Antibody Fv variants against stage III sporulation protein AH

The target was stage III sporulation protein AH from Terribacillus, possibly a single domain of it.

Target sequence: MFEIIETDILAEAYESLMERLCDVCDTFTFAVLPKKMMGQKQTLHTLLESLEPYLKKIEYTNGTRANLFQAHISVPNYYYHFNKESLRLIVDAADSLFYWQQPLLPEDISFLRKDKEYFTMNAHEGYAMLFAEDRYVLELGGTKWSRTN

Starting Fv, numbered sequentially along each chain: VH: DVQLQESGPSLVKPSQTLSLTCSVTGDSITSRIWSWIRKFPGNRLEYMGYVGFSGSTDYNPSLKSRISITRDTSKNQYYLDLNSVTTEDTATYYCANYRQSYWGQGTLVTVSA VL: DIVLTQSPATLSVTPGNSVSLSCRASQSVNNRLHWYQQKSHESPRLLIKYANELESGIPSRFSGSGSGTDFTLSINSVETEDFGMYFCQQRYDFGYTFGGGTKLEIK

Here is the predicted structure of the unmutated complex.
């Protein structure tokens, strides 16, 4: 069972969402598409450098962004420890949820609890998914977001 | 190195529209949420509103019928329009990023007949 | 709207002494309370974000504490360049209201 969110979460609501996700999740992950598929700006590289102390693993997948092409292009997925220090870096990197896309940032930041997907997104397509039974992370005080479904 | 600079008239007559420009250098205006904030005589600060990712806006309810914040991404500028001003709109106007870690120098706008 | 009440309105201090400035919110703002300094003829400067996080480049004599409704900005050993206005702001709920300010002045 999952909830679908089809509008961006920005400003103070984005900050609250990241903090609440950090309360329940221990890991965050994102993909970095090769430059031949999508551009990469210095902000992305600077973020990767600042996150290096929290790196858990890099896992390669055969994948492209949905429905694009090239199944044989290897895509690194970076996994990080999610804690108060890395939370600050994630909060400072973006002013909204759907901002997590190249060229300025990595693709589709997502959150795990004990190796299970908890909150995922597709920023280019404008949706996110919550895979939790409780809705704590969606209870955003003073927020200006809307949810469908 | 992000810099913001306000520009526009220093004197506006009552009932006219106050129009200001914020020029941003060192960052793309599409990369952040950008704000307008004003300071009245007597040191009262008021958050006016923002323009964000994809051009969405939100405005202080006290100004909602009179305020418009827009942007021109090709010039890396964003704008404040405040309609139907009165002397109570006399203030120093600032542009700032959402995090308010960068501020323009401020521009005093006087509304006087 | 969330009302922030700053006290005192004016605080007179001899350089070298320490001071504390109060900001009280009409309802909880969790840790979404930020502190700014504004000297005469300057723009506001962010000092403390999220109640207790010192902004980069701000001297360590500044610190913040509190959560919910009661917040404090502390300045250890006030220096002459610290005189001016201090404002708190909440960004918990839209409106992003400011307190009325505390003027820190030489005694």
């Amino acid at each position: 069972m999952f909830e679908i969110i089809e509008t961006d979460i920005l400003a103070e609501a984005y900050e609250s969402l990241m903090e609440r996700l950090c309360d329940v999740c221990d890991t965050f992950t994102f993909a970095v598409l090769p430059k031949k598929m999508m551009g990469q700006k210095q902000t992305l590289h600077t973020l990767l450098e600042s996150l290096e102390p929290y790196l858990k693993k890099i896992e390669y997948t055969n994948g492209t962004r949905a429905n694009l092409f090239q199944a044989h292009i290897s895509v690194p997925n970076y996994y990080y420890h999610f804690n108060k220090e890395s939370l600050r870096l994630i909060v400072d990197a973006a002013d909204s949820l759907f901002y997590w896309q190249q060229p300025l940032l990595p693709e589709d930041i997502s959150f795990l609890r004990k190796d299970k997907e908890y909150f995922t997104m597709n920023a280019h397509e404008g949706y996110a998914m919550l895979f939790a039974e409780d809705r704590y992370v969606l209870e955003l005080g003073g927020t200006k977001w809307s949810r469908t479904n | 190195d992000v810099q913001l600079q306000e520009s526009g008239p220093s004197l506006v007559k009552p009932s006219q529209t106050l129009s200001l420009t914020c020029s941003v250098t060192g960052d793309s205006i599409t990369s952040r949420i950008w704000s307008w904030i004003r300071k009245f005589p007597g040191n009262r600060l008021e958050y006016m509103g923002y323009v964000g990712f994809s051009g969405s806006t939100d405005y202080n309810p006290s100004l909602k019928s009179r305020i418009s914040i827009t942007r021109d991404t090709s010039k890396n500028q964003y704008y404040l329009d405040l309609n139907s001003v009165t002397t109570e709109d006399t203030a120093t106007y600032y542009c700032a990023n959402y995090r308010q870690s960068y501020w323009g120098q401020g521009t005093l706008v006087t509304v006087s007949a | 709207d969330i009302v922030l009440t700053q006290s005192p309105a004016t605080l007179s201090v001899t350089p070298g002494n320490s001071v504390s400035l109060s900001c009280r919110a009409s309802q909880s703002v969790n840790n979404r309370l930020h502190w700014y300094q504004q000297k005469s003829h300057e723009s506001p400067r962010l000092l403390i974000k999220y109640a207790n996080e010192l902004e980069s480049g701000i001297p360590s004599r500044f610190s913040g504490s509190g959560s919910g409704t009661d917040f404090t900005l502390s300045i250890n050993s006030v220096e002459t360049e610290d005189f001016g206005m201090y404002f708190c702001q909440q960004r918990y709920d839209f409106g992003y209201t400011f307190g009325g300010g505390t003027k820190l002045e030489i005694k």

All structures here were modeled, so every effect on binding is a prediction and not a measurement.

The first variant was heavy D58V/Y98R. Asp58 in CDR-H2 had formed a salt bridge with target Lys144, while Tyr98 in CDR-H3 lay against target Ala11 and Glu15 and hydrogen-bonded to Glu15 and the Glu12 backbone. Predicted affinity was far lower than for the starting design, which remained the template. No reliable binding mode emerged. Arginine might seem suited to nearby glutamates, but it probably could not replace the ring's fit, and valine could not keep the salt bridge.

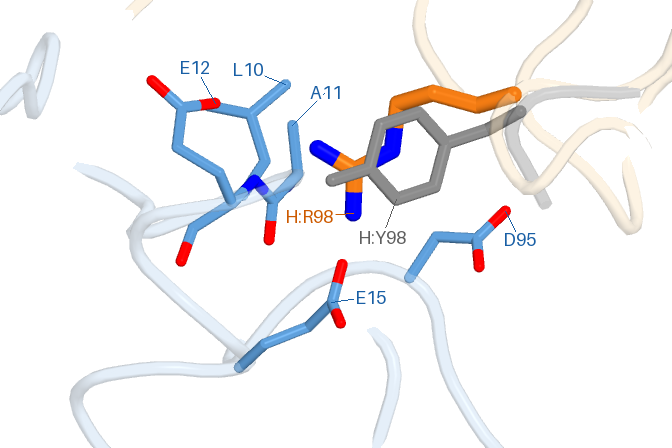
Heavy Y98R laid onto the earlier pose near target Ala11, Glu12 and Glu15, with the old side chain gray, the new one orange and target residues blue. In every panel, a dashed line is a polar contact in that particular model; some don't hold up in repeat predictions, and the text doesn't count them.

Next came heavy S31N/I33V/S56D. In CDR-H1, the Ser31 backbone had hydrogen-bonded to target Tyr99, and Ile33 had touched target Leu10, Ala11 and Asp95, with a backbone bond to Asp95. Ser56 in CDR-H2 only grazed target Leu10. The variant came out ahead in the prediction and became the template. Asn31 kept the backbone bond, added another hydrogen bond to Tyr99 and rested against target Tyr99 and Leu104. Val33 gave up only Ala11, and Asp56 met Leu10 but sat near the like-charged target Asp8. Asparagine's longer polar side chain plausibly helped, though the three mutations were not separated.

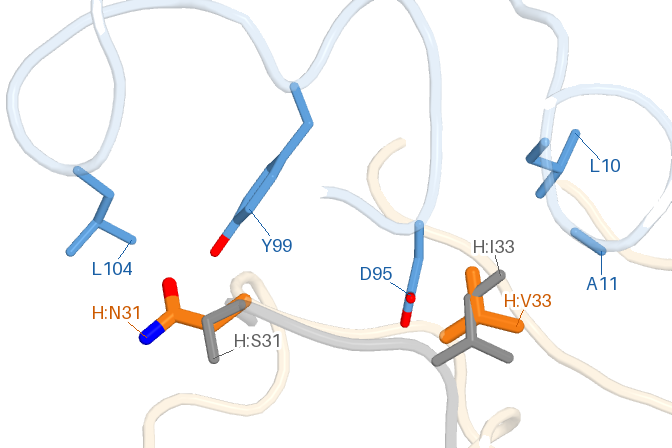
Heavy I33V and S31N with target Leu10, Ala11, Asp95, Tyr99 and Leu104.

Light R32K/R91I changed Arg32 in CDR-L1, which hydrogen-bonded to target Ser16 and paired with Glu19, and Arg91 in CDR-L3, which skimmed target Glu12. This pair fell far behind the template in the prediction, without a dependable pose. Lysine keeps the charge but lacks arginine's broad hydrogen-bonding group, and isoleucine removed a positive charge beside an acidic helix. Either could have mattered.

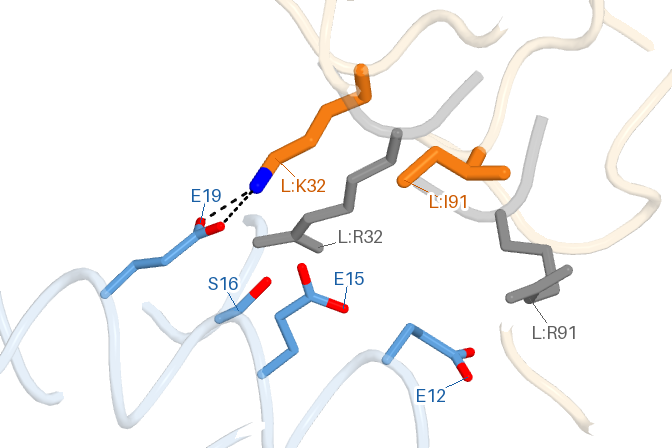
Light R32K and R91I with target Glu12, Glu15, Ser16 and Glu19.

In light E53Y/F94L, the CDR-L2 glutamate had made a salt bridge with target Arg88, and the CDR-L3 phenylalanine had lightly brushed target Glu12 and Lys144. Predicted affinity dropped sharply, and the Fv could not be placed with confidence. Losing the charged partner for Arg88 was a likely cause, although the smaller side chain at light 94 may have contributed.

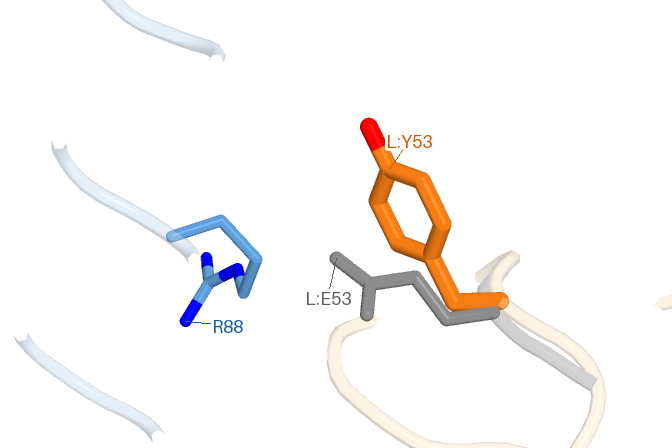
Light E53Y laid onto the earlier pose beside target Arg88.

Heavy R99Q was combined with light N31K. Arg99 in CDR-H3 had formed salt bridges with target Glu15, Asp92 and Asp95 and hydrogen bonds to the backbone of target Val91 and Ala94. Asn31 in CDR-L1 was marginally in contact with target Arg88. The prediction put this variant far behind, with no trustworthy pose. Neutral glutamine cannot balance three carboxylates, and the new lysine may also have been repelled by Arg88.

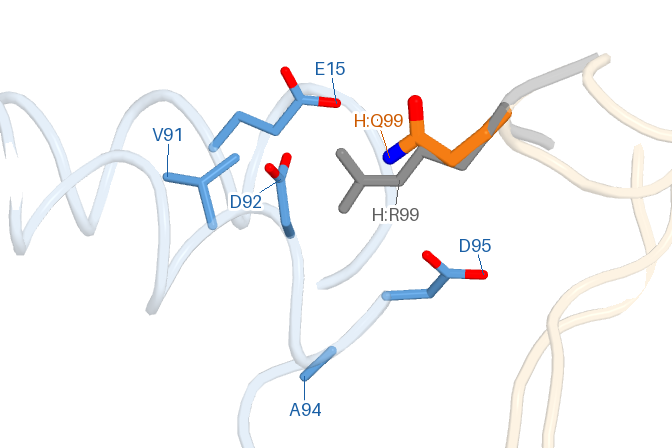
Heavy R99Q laid onto the earlier pose among target Glu15, Val91, Asp92, Ala94 and Asp95.

The next variant joined heavy R32E with light R32E/F94V. Heavy Arg32 by now only brushed target Asp95, light Arg32 held target Ser16 and Glu19, and light Phe94 grazed target Glu12 and Lys144. Predicted affinity was much lower, and the complex was left uncertain. Both charge reversals would have pointed acids at an acidic surface, so repulsion was a reasonable explanation.

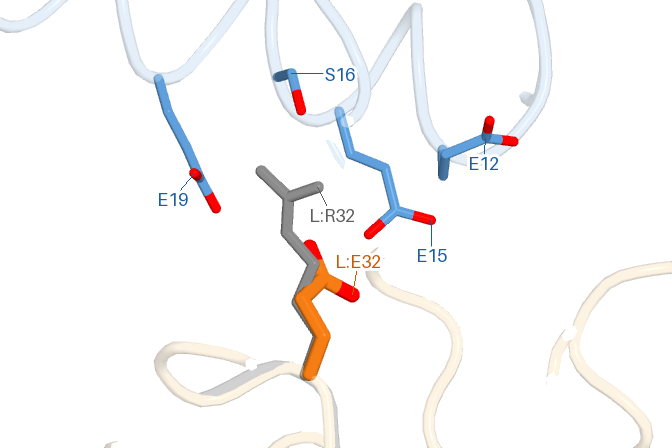
Light R32E laid onto the earlier pose near target Glu12, Glu15, Ser16 and Glu19.

Heavy N31Y/Y98R replaced the asparagine that touched target Tyr99 and Leu104, and the tyrosine that lay against target Ala11, Glu15 and Asp95 while bonding to Glu12 and Glu15. It came out far behind in the prediction and yielded no credible pose. Y98R had now fared badly with two different partners, suggesting that this site needed the ring and hydroxyl more than another positive charge.

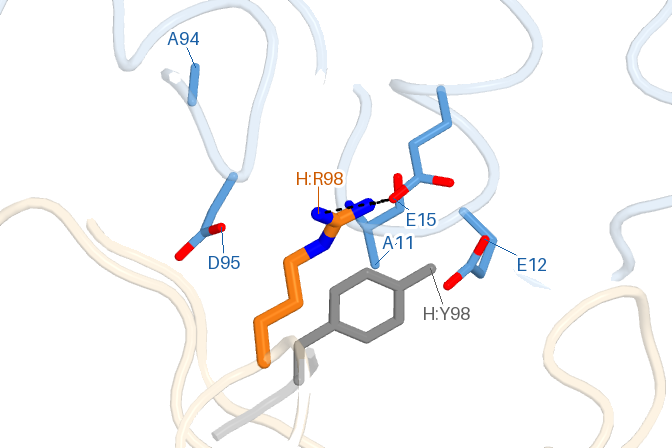
Heavy Y98R with target Ala11, Glu12, Glu15, Ala94 and Asp95.

Heavy F53G/D56S altered two CDR-H2 residues. Phe53 had rested on target Phe98 and Tyr99, and Asp56 had touched target Leu10 close to Asp8. Predicted affinity was higher, and this became the template. Gly53 hydrogen-bonded to Tyr99 through its backbone, and the restored Ser56 kept only slight contact with Leu10. Light Tyr50 gained a hydrogen bond to target Arg88, while heavy Asn31 lost its backbone bond and close packing with Tyr99. Removing the ring may have let the loop approach more closely, and removing the acid may have relieved repulsion from Asp8.

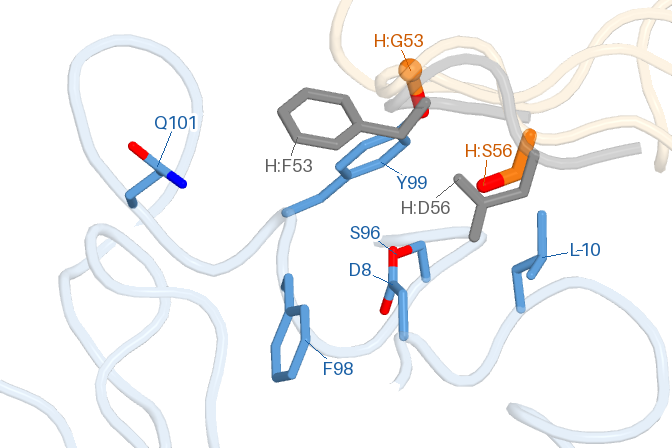
Heavy F53G and D56S with target Asp8, Leu10, Phe98 and Tyr99.

Heavy Y50F/G52Q stayed in the same loop, where Tyr50 lay against target Leu10 and Ala11 and Gly52 just reached target Leu10 and Tyr99. The variant came out behind in the prediction. Phe50 kept both contacts, and Gln52 touched Leu10 and hydrogen-bonded to target Asp8 and Ser96. Heavy Asp58 also gained a salt bridge with target Arg147. These added contacts did not explain the decline.

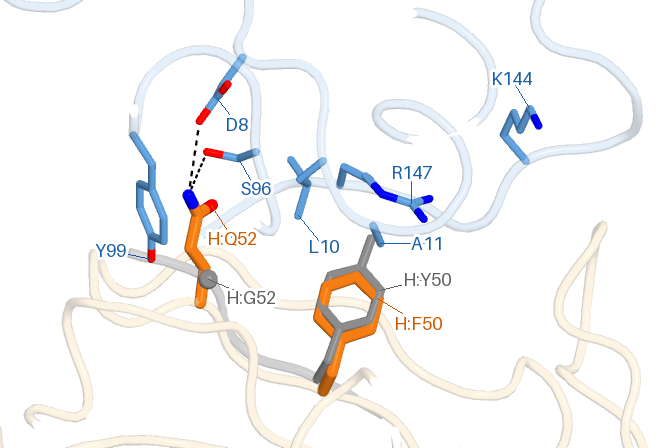
Heavy Y50F and G52Q with target Asp8, Leu10, Ala11, Ser96 and Arg147.

Heavy G53F/R99W was paired with light E53Y. Heavy Gly53 had supplied a backbone bond to target Tyr99, heavy Arg99 had bridged target Glu15, Asp92 and Asp95, and light Glu53 had paired with target Arg88. Predicted affinity fell far below the template's, with no settled pose. Aromatic rings had displaced charged residues at two sites, and their bulk probably could not make up for the salt bridges.

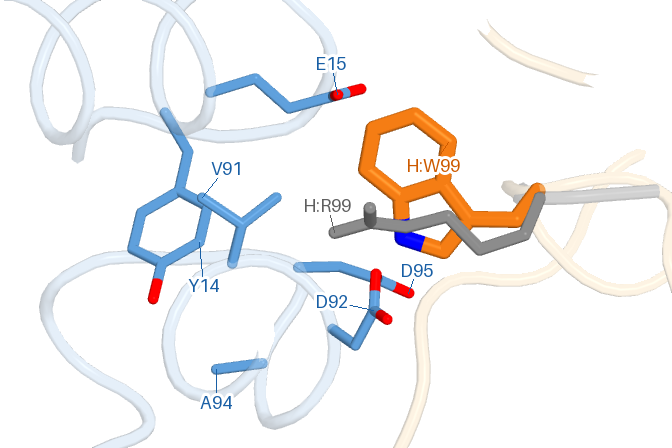
Heavy R99W laid onto the earlier pose near target Tyr14, Glu15, Asp92 and Asp95.

Heavy S28F/R99M changed a CDR-H1 serine with no persistent target contact, along with the arginine in that same acidic cluster. The prediction left it far behind. The pose shifted, neither new residue held a consistent contact, and light Tyr50 lost target Arg88. Methionine is long but uncharged. Since Ser28 had contributed no lasting contact, the missing arginine was the likelier cause.

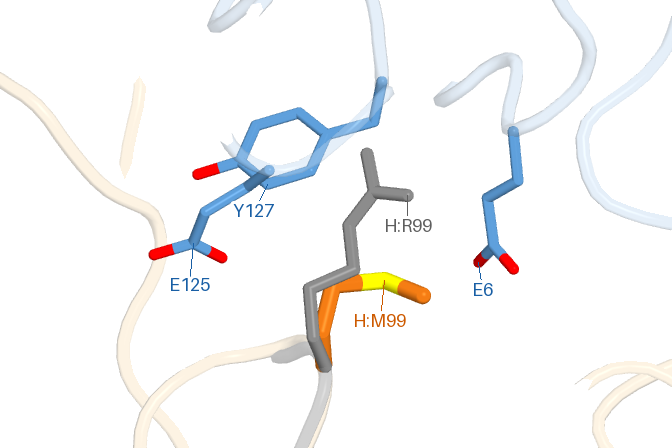
Heavy R99M, with the old binder laid onto the new pose, near target Glu6, Glu125 and Tyr127.

Heavy G53N was then tried with light D93H. The glycine had made its backbone bond to target Tyr99, and Asp93 in CDR-L3 had hydrogen-bonded to the backbone of target Thr143. This variant came out ahead in the prediction and was carried forward as the template. Asn53 preserved the backbone bond and also nestled against Tyr99, whereas His93 had no lasting contact. Heavy Ser56 gained packing with target Leu10 as heavy Tyr50 lost it. A modest side chain at heavy 53 may have added contact without phenylalanine's bulk, although removing the light-chain acid could also have helped.

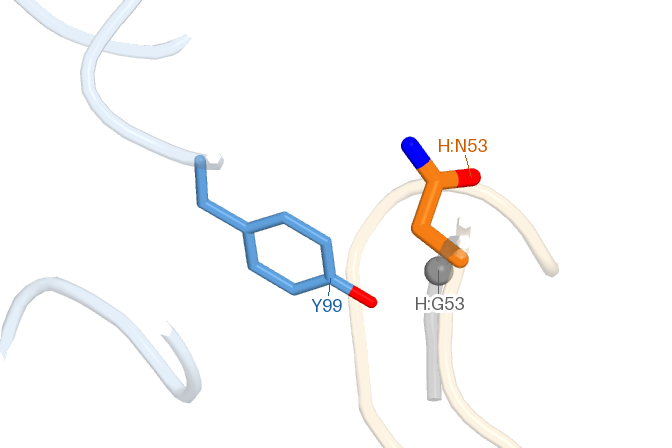
Heavy G53N beside target Tyr99.

Heavy R32D with light Y50G followed. The heavy Arg32 backbone had hydrogen-bonded to target Tyr99, and Tyr50 in CDR-L2 had both lain against and hydrogen-bonded to target Glu15 and Arg88. Predicted affinity was far lower, and no pose was convincing. Glycine removed a side chain spanning two target helices, and aspartate added negative charge near an acidic patch. Both were plausible costs.

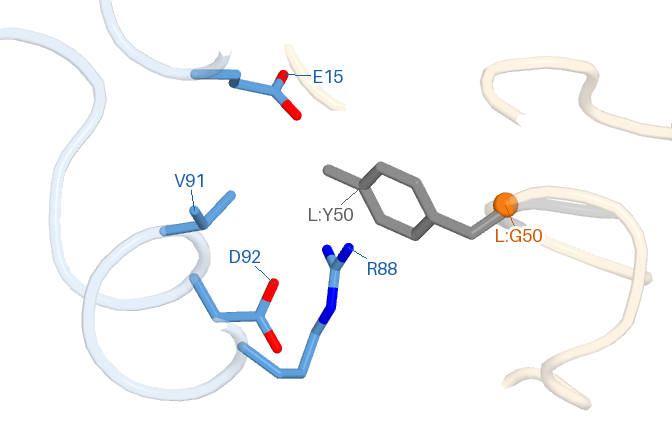
Light Y50G laid onto the earlier pose near target Glu15, Arg88, Val91 and Asp92.

Heavy T30Y with light F94L replaced a CDR-H1 threonine that grazed target Tyr99 and a phenylalanine that now rested on target Trp145. Its predicted affinity was lower than the template's. Tyr30 still only grazed Tyr99, and Leu94 lost Trp145 and merely brushed target Gly142. Heavy Arg32 gained a salt bridge with target Asp95, but light Arg32 lost its bond to the target Glu12 backbone and its packing with Ser16. The lost aromatic contact may have loosened the light chain's fit.

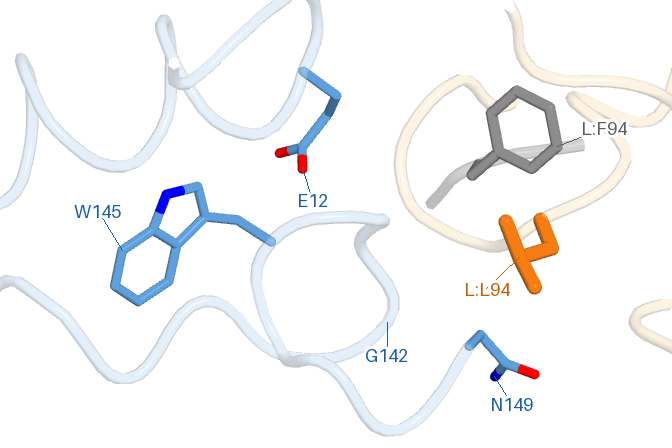
Light F94L with target Glu12, Gly142, Trp145 and Asn149.

In heavy R32K/R99E, the first arginine had bonded through its backbone to target Tyr99, and the second had engaged target Glu15, Asp92 and Asp95. The variant trailed by a wide margin in the prediction and adopted a different pose. Lys32 made a backbone bond with target Asp23, and Glu99 sat against the like-charged target Asp134. The acidic cluster probably repelled the glutamate from the original site.

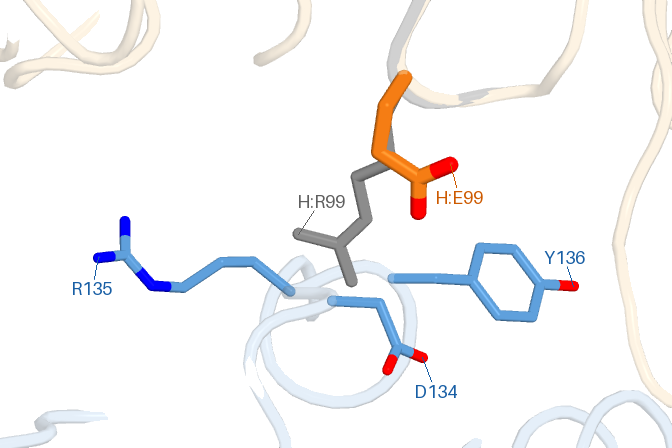
Heavy R99E, with the old binder laid onto the new pose, near target Asp134, Arg135 and Tyr136.

Light R32Y/Y50Q changed the arginine contacting target Glu12, Glu15, Ser16 and Glu19 and the tyrosine spanning target Glu15 and Arg88. Predicted affinity was much lower, with no well-defined pose. Tyrosine could not supply the salt bridge to Glu19, and glutamine, though able to hydrogen-bond, probably could not replace the ring's packing.

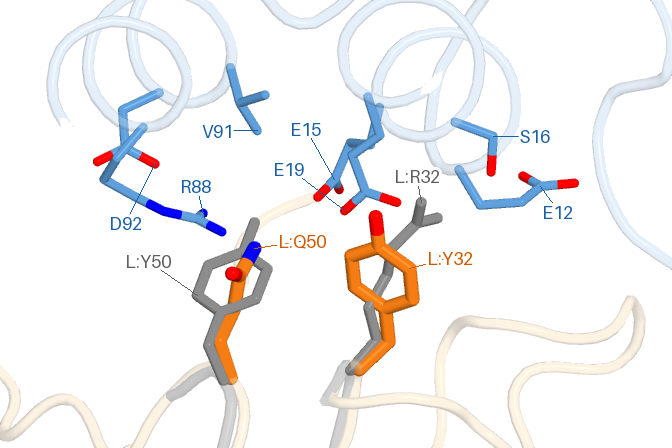
Light R32Y and Y50Q laid onto the earlier pose near target Glu12, Glu15, Ser16, Glu19 and Arg88.

The best design overall carried heavy S31N/I33V/F53N and light D93H. It came out far ahead of the starting Fv in the prediction, with a confidently modeled interface.

Final sequence: VH: DVQLQESGPSLVKPSQTLSLTCSVTGDSITNRVWSWIRKFPGNRLEYMGYVGNSGSTDYNPSLKSRISITRDTSKNQYYLDLNSVTTEDTATYYCANYRQSYWGQGTLVTVSA VL: DIVLTQSPATLSVTPGNSVSLSCRASQSVNNRLHWYQQKSHESPRLLIKYANELESGIPSRFSGSGSGTDFTLSINSVETEDFGMYFCQQRYHFGYTFGGGTKLEIK

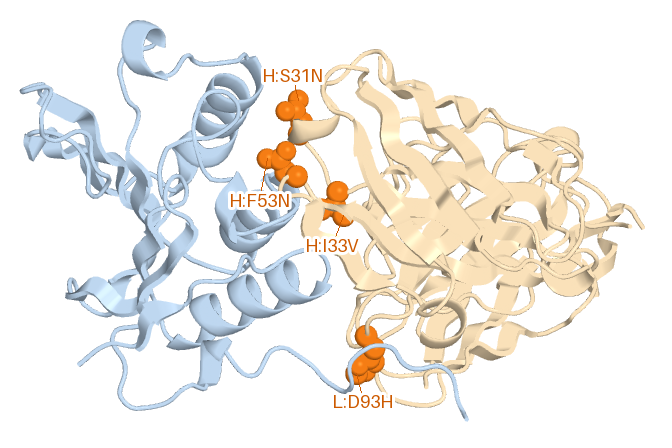
The whole final complex, with the target pale blue, the binder pale orange and side chains that differ from the start as orange spheres.

The predictions favored a binder that met this target's acids with arginines and tyrosines. Heavy Arg99 sat at the center, joining target Glu15, Asp92 and Asp95, and every variant replacing it fell far behind. Light Arg32 served target Ser16 and Glu19. Heavy Tyr98 and light Tyr50 provided both rings and hydrogen bonds around target Glu15, and light Tyr96 bonded to target Glu12. The basic target Arg88 was matched by light Glu53, and target Trp145 by the aromatic light Phe94.

Around target Leu10, Asp95, Tyr99 and Leu104, the predictions favored modest side chains: asparagine at heavy 31 and 53, valine at heavy 33 and serine at heavy 56. They disfavored acids facing the acidic patches, the loss of salt-bridging residues and the replacement of the central tyrosines, and extra contacts alone did not ensure higher predicted affinity. Because mutations always came in groups, each preference at a single position remained an inference.